# Recognizing a strand edge and an aromatic patch on a SUMO-like domain

An exposed β-strand offers backbone hydrogen bonds, but water satisfies them too. A binder must repay the cost of displacing that water, here on a surface that mixes aromatic rings with charged side chains. The target was a Rad60/SUMO-like domain-containing protein from Chenopodiaceae.

Target sequence: MGTPPIQHINQDSATEVKLESAKNLVTLKVQAGDDHEVYYRVKRDFPLCHMKLDYCNRLGLEYGAVRFVYGKAEVPGAKTPDDLMMKNGCTINAWVDKIGG

Starting minibinder, 85 residues: SKEIVDLPPPKIDEEVAAKIIAIFEEAKEKGLSGEELKNKVKEYFKKTDGNKLFLKMVIAFLEQLSPDELLSEVYAILRKLKKLQ

This is the structural model for those sequences.
Amino acid sequence: MGTPPIQHINQDSATEVKLESAKNLVTLKVQAGDDHEVYYRVKRDFPLCHMKLDYCNRLGLEYGAVRFVYGKAEVPGAKTPDDLMMKNGCTINAWVDKIGG
Amino acid sequence: SKEIVDLPPPKIDEEVAAKIIAIFEEAKEKGLSGEELKNKVKEYFKKTDGNKLFLKMVIAFLEQLSPDELLSEVYAILRKLKKLQ
């Protein structure tokens, strides 16, 4: 009988990950001025392009019609919350651009 | 209460992800322009029934990246998307 690896750490890690699934999430506030805001719970290690697209869809806007700014820089869709060091409660400002829509 | 959206990663067909990566790698090898790369991805989008949300994300993504950012950043994102499935 071969020695299949005993997955003690894997089993403990899987249980720990399930119990701490909220640690793999970050809550981000996306707001357009004072009168529209949406809070997103997203994976910290997943590209923000999905959130950017979802926000545009909810407003009935094309993807390129909204600029997302965190701090002083536009949010690249390719980056993750972790790449940009975002924390729970971080605010992303959405500026709606009328080009194309 | 506040509007809260739970946005899990989209599901990705491994064959679709691999094809997109192959398109980007071919584009890098052949020195294709960003517009040529965008057209190849759109052609593939029209031919496939699966992963429409994922492919819409890739196309929207191509609209924002400079040519120098395309291959390395998009490749890294596609690999992350593939691993999250």
């Amino acid at each position: 009988m071969g020695t299949p690896p005993i997955q003690h750490i894997n089993q403990d890690s899987a249980t720990e990950v399930k119990l701490e699934s909220a640690k793999n999430l970050v809550t981000l506030k996306v707001q357009a001025g004072d009168d529209h805001e949406v809070y997103y719970r997203v994976k910290r290690d997943f590209p923000l392009c999905h959130m950017k697209l979802d926000y545009c869809n909810r407003l009935g806007l094309e993807y390129g019609a909204v600029r997302f700014v965190y701090g002083k820089a536009e949010v690249p869709g390719a980056k993750t919350p972790d790449d940009l060091m975002m924390k729970n409660g971080c605010t992303i400002n959405a500026w709606v651009d009328k080009i194309g829509g | 209460s506040k509007e809260i959206v739970d946005l899990p990663p989209p599901k990705i067909d491994e064959e679709v992800a691999a094809k997109i990566i192959a398109i980007f790698e071919e584009a890098k090898e052949k020195g294709l322009s960003g517009e040529e790369l965008k057209n190849k991805v759109k052609e593939y989008f029209k031919k496939t029934d699966g992963n429409k949300l994922f492919l819409k994300m890739v196309i929207a993504f191509l609209e924002q990246l400079s040519p120098d950012e395309l291959l390395s950043e998009v490749y890294a994102i596609l690999r992350k998307l593939k691993k999250l499935q």

Every structure and binding effect described here was predicted by computation, not measured.

## The paired strand and its adjoining loop

The first design combined K2W, L7D, P10I and F61V. Binder L7 had paired with the backbone of target R41 and lain against Y40, V42, H50, M51 and D54. K2 had touched target Y39, P10 target F46 and H50, and F61 target C49, G77 and A78. With these mutations, predicted binding was far poorer than at the start. No reliable pose emerged. A carboxylate in leucine's largely nonpolar niche was a plausible cause, though not isolated.

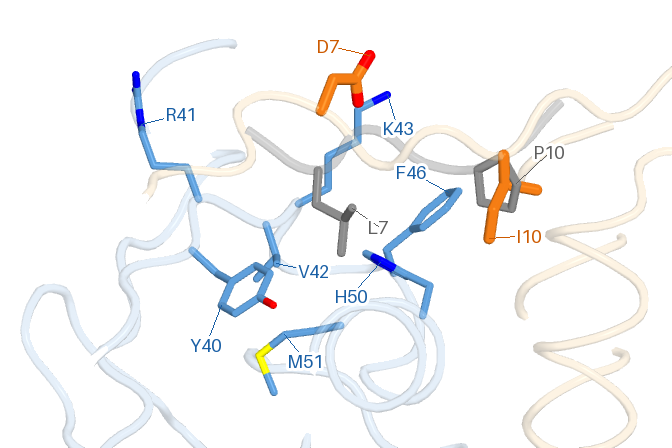
L7D and P10I, with old side chains gray, new ones orange, and target residues including Y40, F46 and H50 blue. Each close-up shows one of several predicted models, with close polar atoms joined by dashes; the text follows the consensus of the predictions, so the two can differ.

Next, L7D came with D6Q, P10L and A60I. Binder D6 had formed a salt bridge with target R41, and A60 had touched target Y63. The computed outcome against the starting design was a large loss. Again the complex could not be placed with confidence, casting suspicion on the shared positions, 7 and 10.

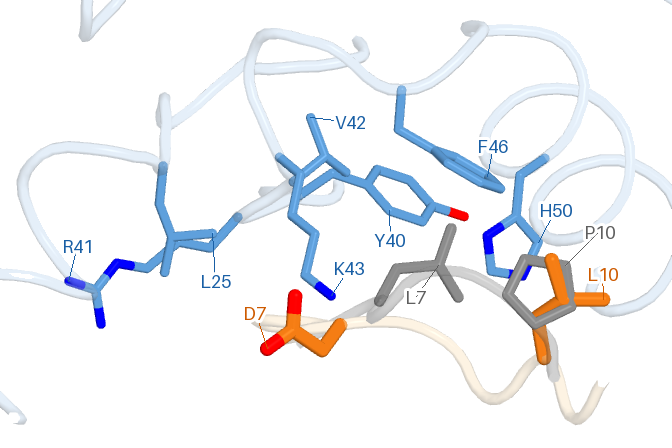
L7D and P10L beside target Y40, V42, F46 and H50.

## The last helix and the loop around target F46

R79K, K80A, L81M and L84H altered the binder's last helix. R79 had made no steady contact, L81 had rested on target F46, K80 had grazed target D45 and T80, and L84 had grazed target D45 and F46. Against the start, this variant won on predicted affinity by a wide margin and became the best design so far, with all four mutations carried forward.

Binder A80 settled against target F46 and P47, while H84 touched target K43 and hydrogen-bonded to D45. M81 stayed on target F46, and K79 remained free. Elsewhere, binder Q64 and E73 gained hydrogen bonds to target E62 and Y63, respectively. Closer seating of the helix probably helped, but no single mutation could be credited.

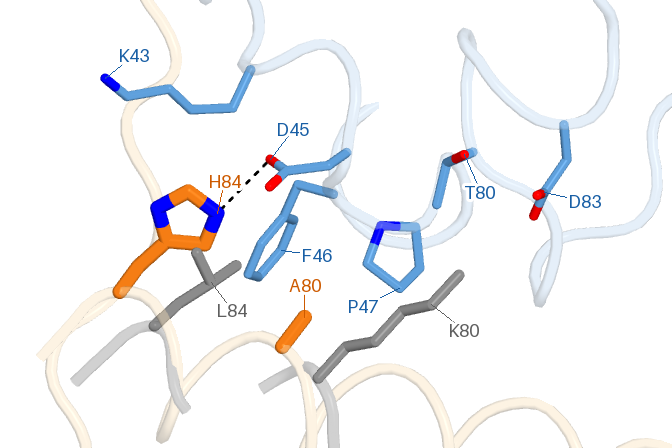
K80A and L84H beside target K43, D45, F46 and P47.

K2E, P9V, I77V and A80Y followed. Binder K2 had touched target Y39, while P9, I77 and A80 had surrounded target F46, also reaching K43, C49 and P47, respectively. Modelled recognition was poorer than in the best design so far. E2 lost its contact, and although V9, V77 and Y80 all met target F46, binder M81 no longer did. The bulky tyrosine may have disturbed the helix's seating.

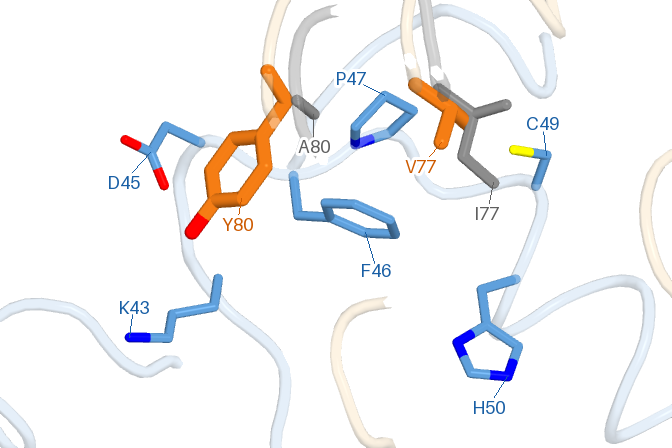
I77V and A80Y beside target D45, F46, P47 and C49.

## The helical face and the amino-terminal segment

F61H changed a third-helix ring that had lain against target C49, L53 and Y63. After this mutation, the binder was expected to bind more loosely than the best design so far. H61 retained only target C49, suggesting that the smaller, more polar ring covered this hydrophobic patch less well.

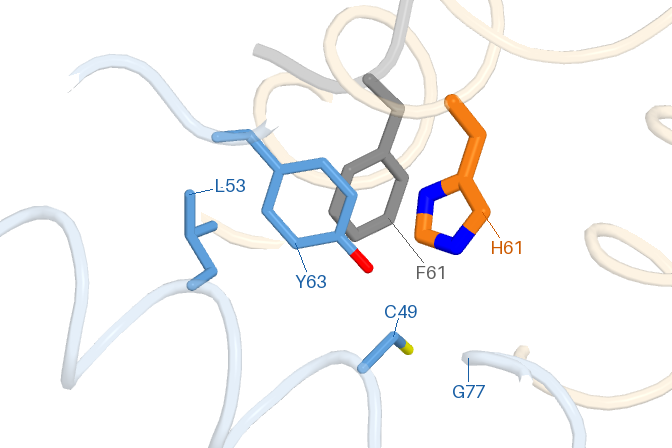
F61H beside target C49, L53, Y63 and G77.

S1D replaced the binder's first residue, which had brushed target D35 and E37. With it in place, the binder was predicted to bind worse. D1 still grazed target E37. Repulsion between acids was possible, but such faint contacts explained little.

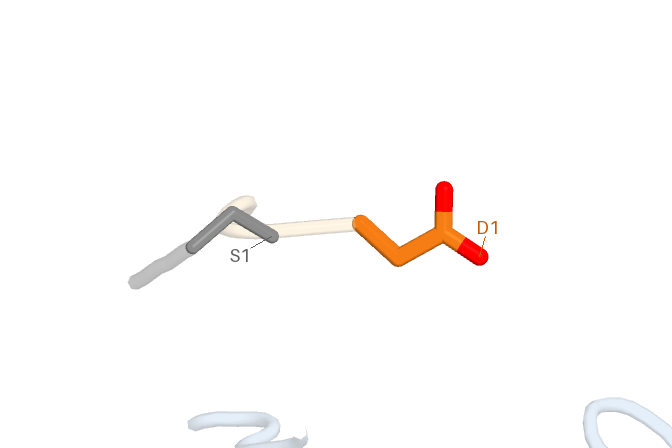
S1D, with the old binder laid onto the new pose and no target residue close enough to draw.

Another design joined E3H, P9I, M57F and H84Q. Binder E3 had paired with the backbone of target Y39, touched V38 and formed a salt bridge with R58. P9 had touched target K43 and F46, M57 target H50 and L53, and H84 target K43 and D45. Predicted binding was far poorer. I9 and F57 kept their partners, but H3 only skimmed target Y39, and Q84 hydrogen-bonded to target K43 instead of D45. Binder L7 also lost its backbone bond, so a loosened strand probably contributed.

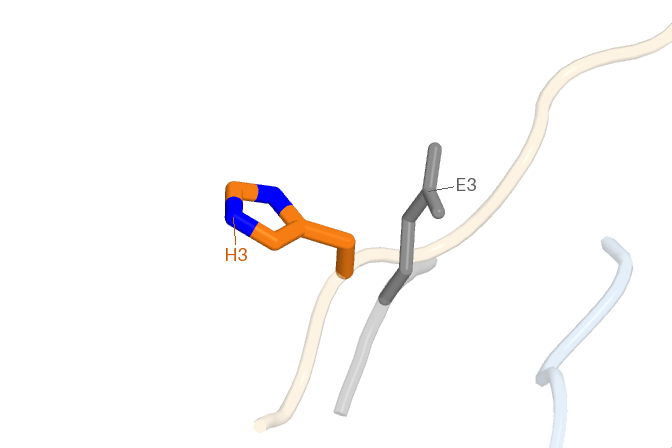
E3H, with the old binder overlaid on the new pose and no target residue near enough to show.

I77K replaced a binder side chain nestled against target F46 and C49. The computed outcome, relative to the best design so far, was a large loss. K77 instead hydrogen-bonded to the backbone of target A78, and binder F61 left target L53 and Y63. The polar bond apparently could not repay the lost hydrophobic packing.

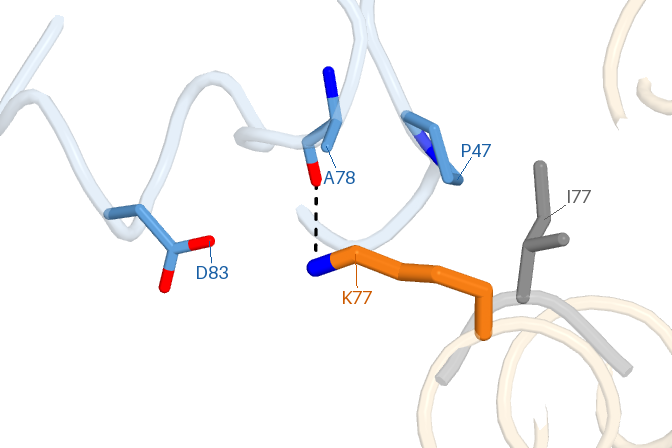
I77K near target P47, A78 and D83, with the old binder laid onto the new pose.

E3H then appeared with V5K, D6S and E73N. Binder E3 and D6 had formed salt bridges with target R58 and R41, V5 had rested on target V38, Y40 and R58, and E73 had hydrogen-bonded to target Y63 and the G77 backbone. This variant lost on predicted affinity. K5 preserved its backbone pairing and formed a salt bridge with target D54, but sat near the like charge of R58. Both original salt bridges disappeared, and N73 merely touched target A78. These costs presumably outweighed the new ion pair.

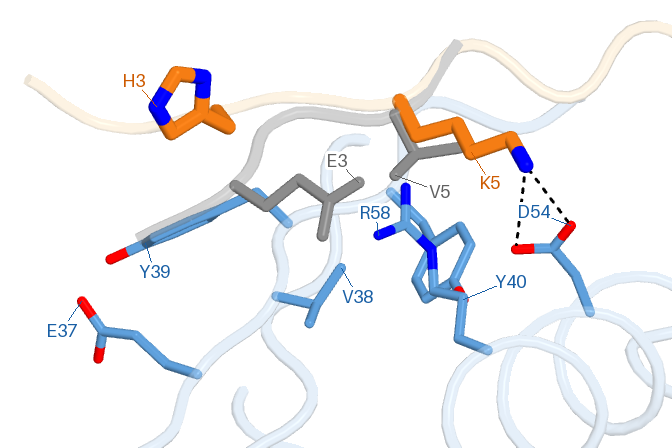
V5K and E3H beside target V38, Y39, Y40, D54 and R58.

## The proline loop and the surface around target Y63

P10H, A60F, F61M and Q64R came together. Binder P10 had touched target F46 and H50, A60 target L53, and F61 target C49, L53 and Y63, while Q64 had hydrogen-bonded to target E62. Modelled recognition was far poorer than in the best design so far. Without a dependable pose, contacts could not explain why.

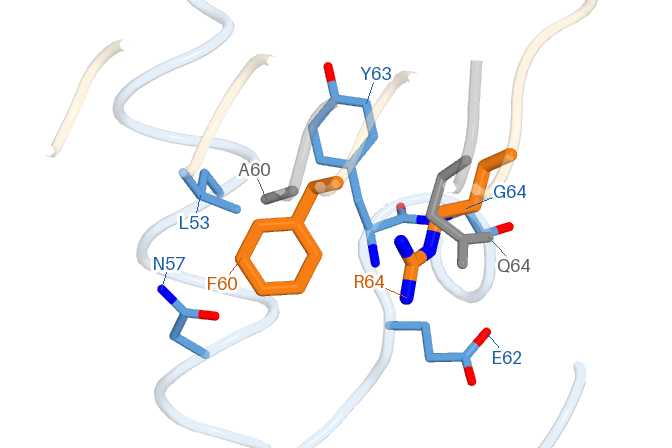
Q64R and A60F beside target L53, E62 and Y63.

P9N removed a binder proline that had leaned on target K43 and F46. Afterward, the binder was expected to bind more loosely. N9 only grazed target K43, and binder L7 lost its backbone bond to target R41. A small polar side chain seemed a poor cover for the target's F46 ring.

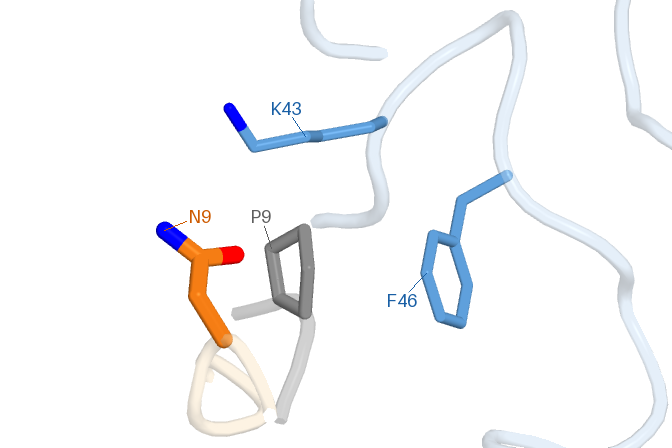
P9N beside target K43 and F46.

The next design carried S1K, D6Q, L65M and E73T. Binder S1 had brushed target D35 and E37, D6 had paired with target R41, L65 had touched target Y63, and E73 had engaged target Y63, G77 and A78. With these mutations in place, the binder was predicted to bind far worse. K1 and T73 made no steady contact, M65 barely reached target A78, and Q6 touched target R41 without a salt bridge. Losing hold around target Y63 was one plausible cause.

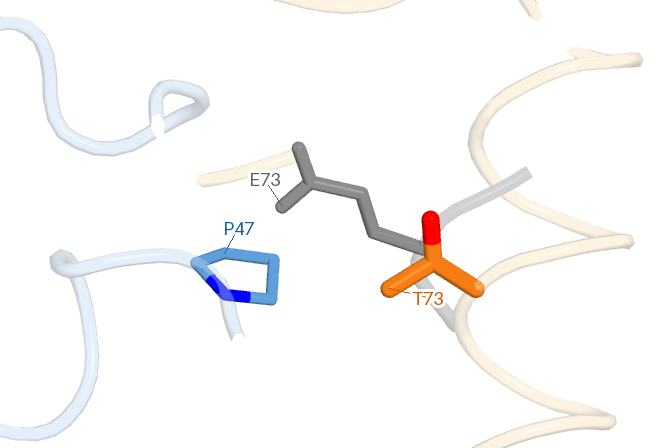
E73T with target P47, the old binder laid onto the new pose.

P10K alone replaced the binder proline lying against target F46 and H50. Predicted binding was far poorer. K10 found no lasting partner, and binder A76 parted from target P47 and A78. Proline probably supplied both a compact nonpolar surface and a fixed loop shape, consistent with the earlier combinations that removed it.

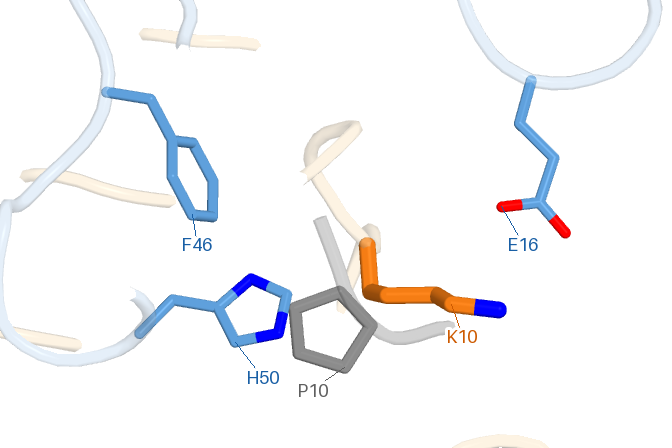
P10K beside target E16, F46 and H50.

E3P, P9Q, Q64N and E73Y spanned the interface. Binder E3 had bonded to target Y39 and R58, Q64 to target E62, and E73 to target Y63 and G77, while P9 had touched target K43 and F46. The computed outcome was a loss. Y73 preserved the hydrogen bonds and added target C49, but Q9 lost target F46 and N64 lost target E62. P3, lacking an amide hydrogen, no longer paired with target Y39, which likely weakened the strand.

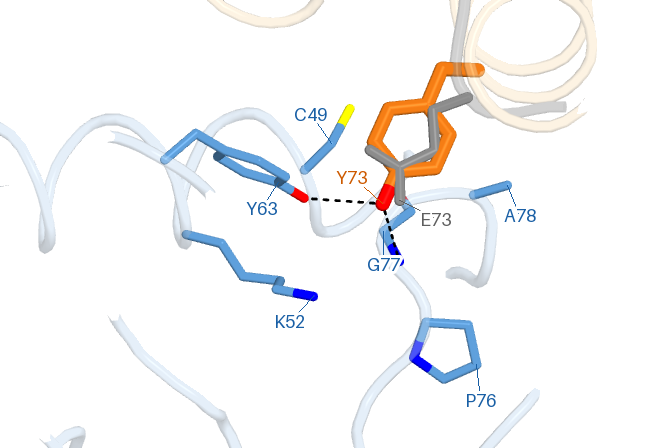
E73Y beside target C49, Y63, G77 and A78.

F61Y added a hydroxyl to the binder ring that had contacted target C49, L53 and Y63. Against the best design so far, this variant lost on predicted affinity. Y61 kept target C49 and Y63 but not L53. As with histidine, polarity seemed unwelcome here.

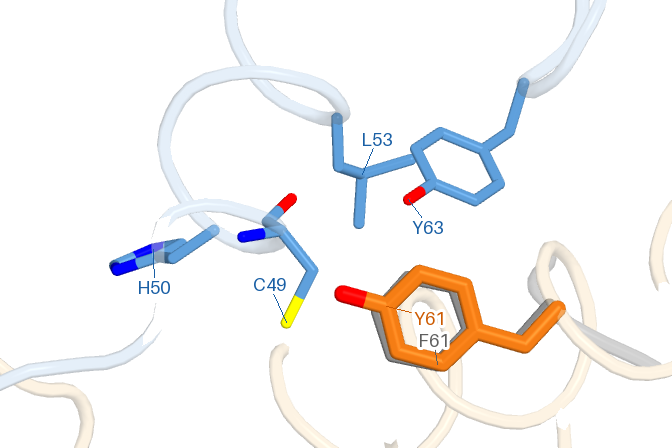
F61Y beside target C49, H50, L53 and Y63.

P9Y exchanged the binder proline on target K43 and F46 for a phenol. Modelled recognition was better than in the best design so far, and the mutation was kept. Y9 retained both contacts and hydrogen-bonded to target N24 and D45. Unlike asparagine, tyrosine could apparently cover the patch while reaching polar partners beyond it. The gain came even though binder P10 left target H50, and binder A60 and F61 left target L53.

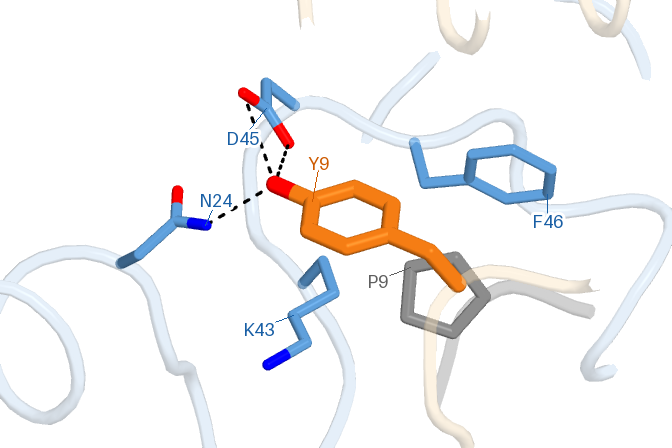
P9Y beside target N24, K43, D45 and F46.

## The interface as a whole

The best design overall carried P9Y, R79K, K80A, L81M and L84H. Its interface was confidently modelled, and its predicted binding was far better than the starting design's.

Final sequence: SKEIVDLPYPKIDEEVAAKIIAIFEEAKEKGLSGEELKNKVKEYFKKTDGNKLFLKMVIAFLEQLSPDELLSEVYAILKAMKKHQ

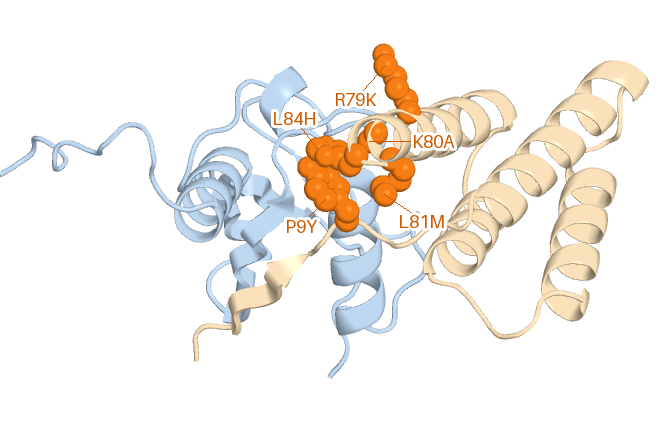
The final complex, with the target pale blue, the binder pale orange and side chains differing from the start as orange spheres.

The predictions favored a binder strand paired with target Y39 and R41, with nonpolar V5 and L7 for packing and acidic E3 and D6 facing target R58 and R41, although those positions were changed only in combinations. Around target F46, they favored a hydrogen-bonding aromatic at binder position 9, proline at 10 and a hydrophobic side chain at 77. Small A80, nonpolar M81 and hydrogen-bonding H84 were supported as a group. Near target Y63, they favored phenylalanine at binder position 61 and side chains long enough to hydrogen-bond from 64 and 73.

They disfavored lysine at binder positions 10 and 77, polar rings at 61, asparagine at 9 and aspartate at 1. Less certainly, they also argued against charge at 5 or 7 and mutations that disturbed the strand pairing.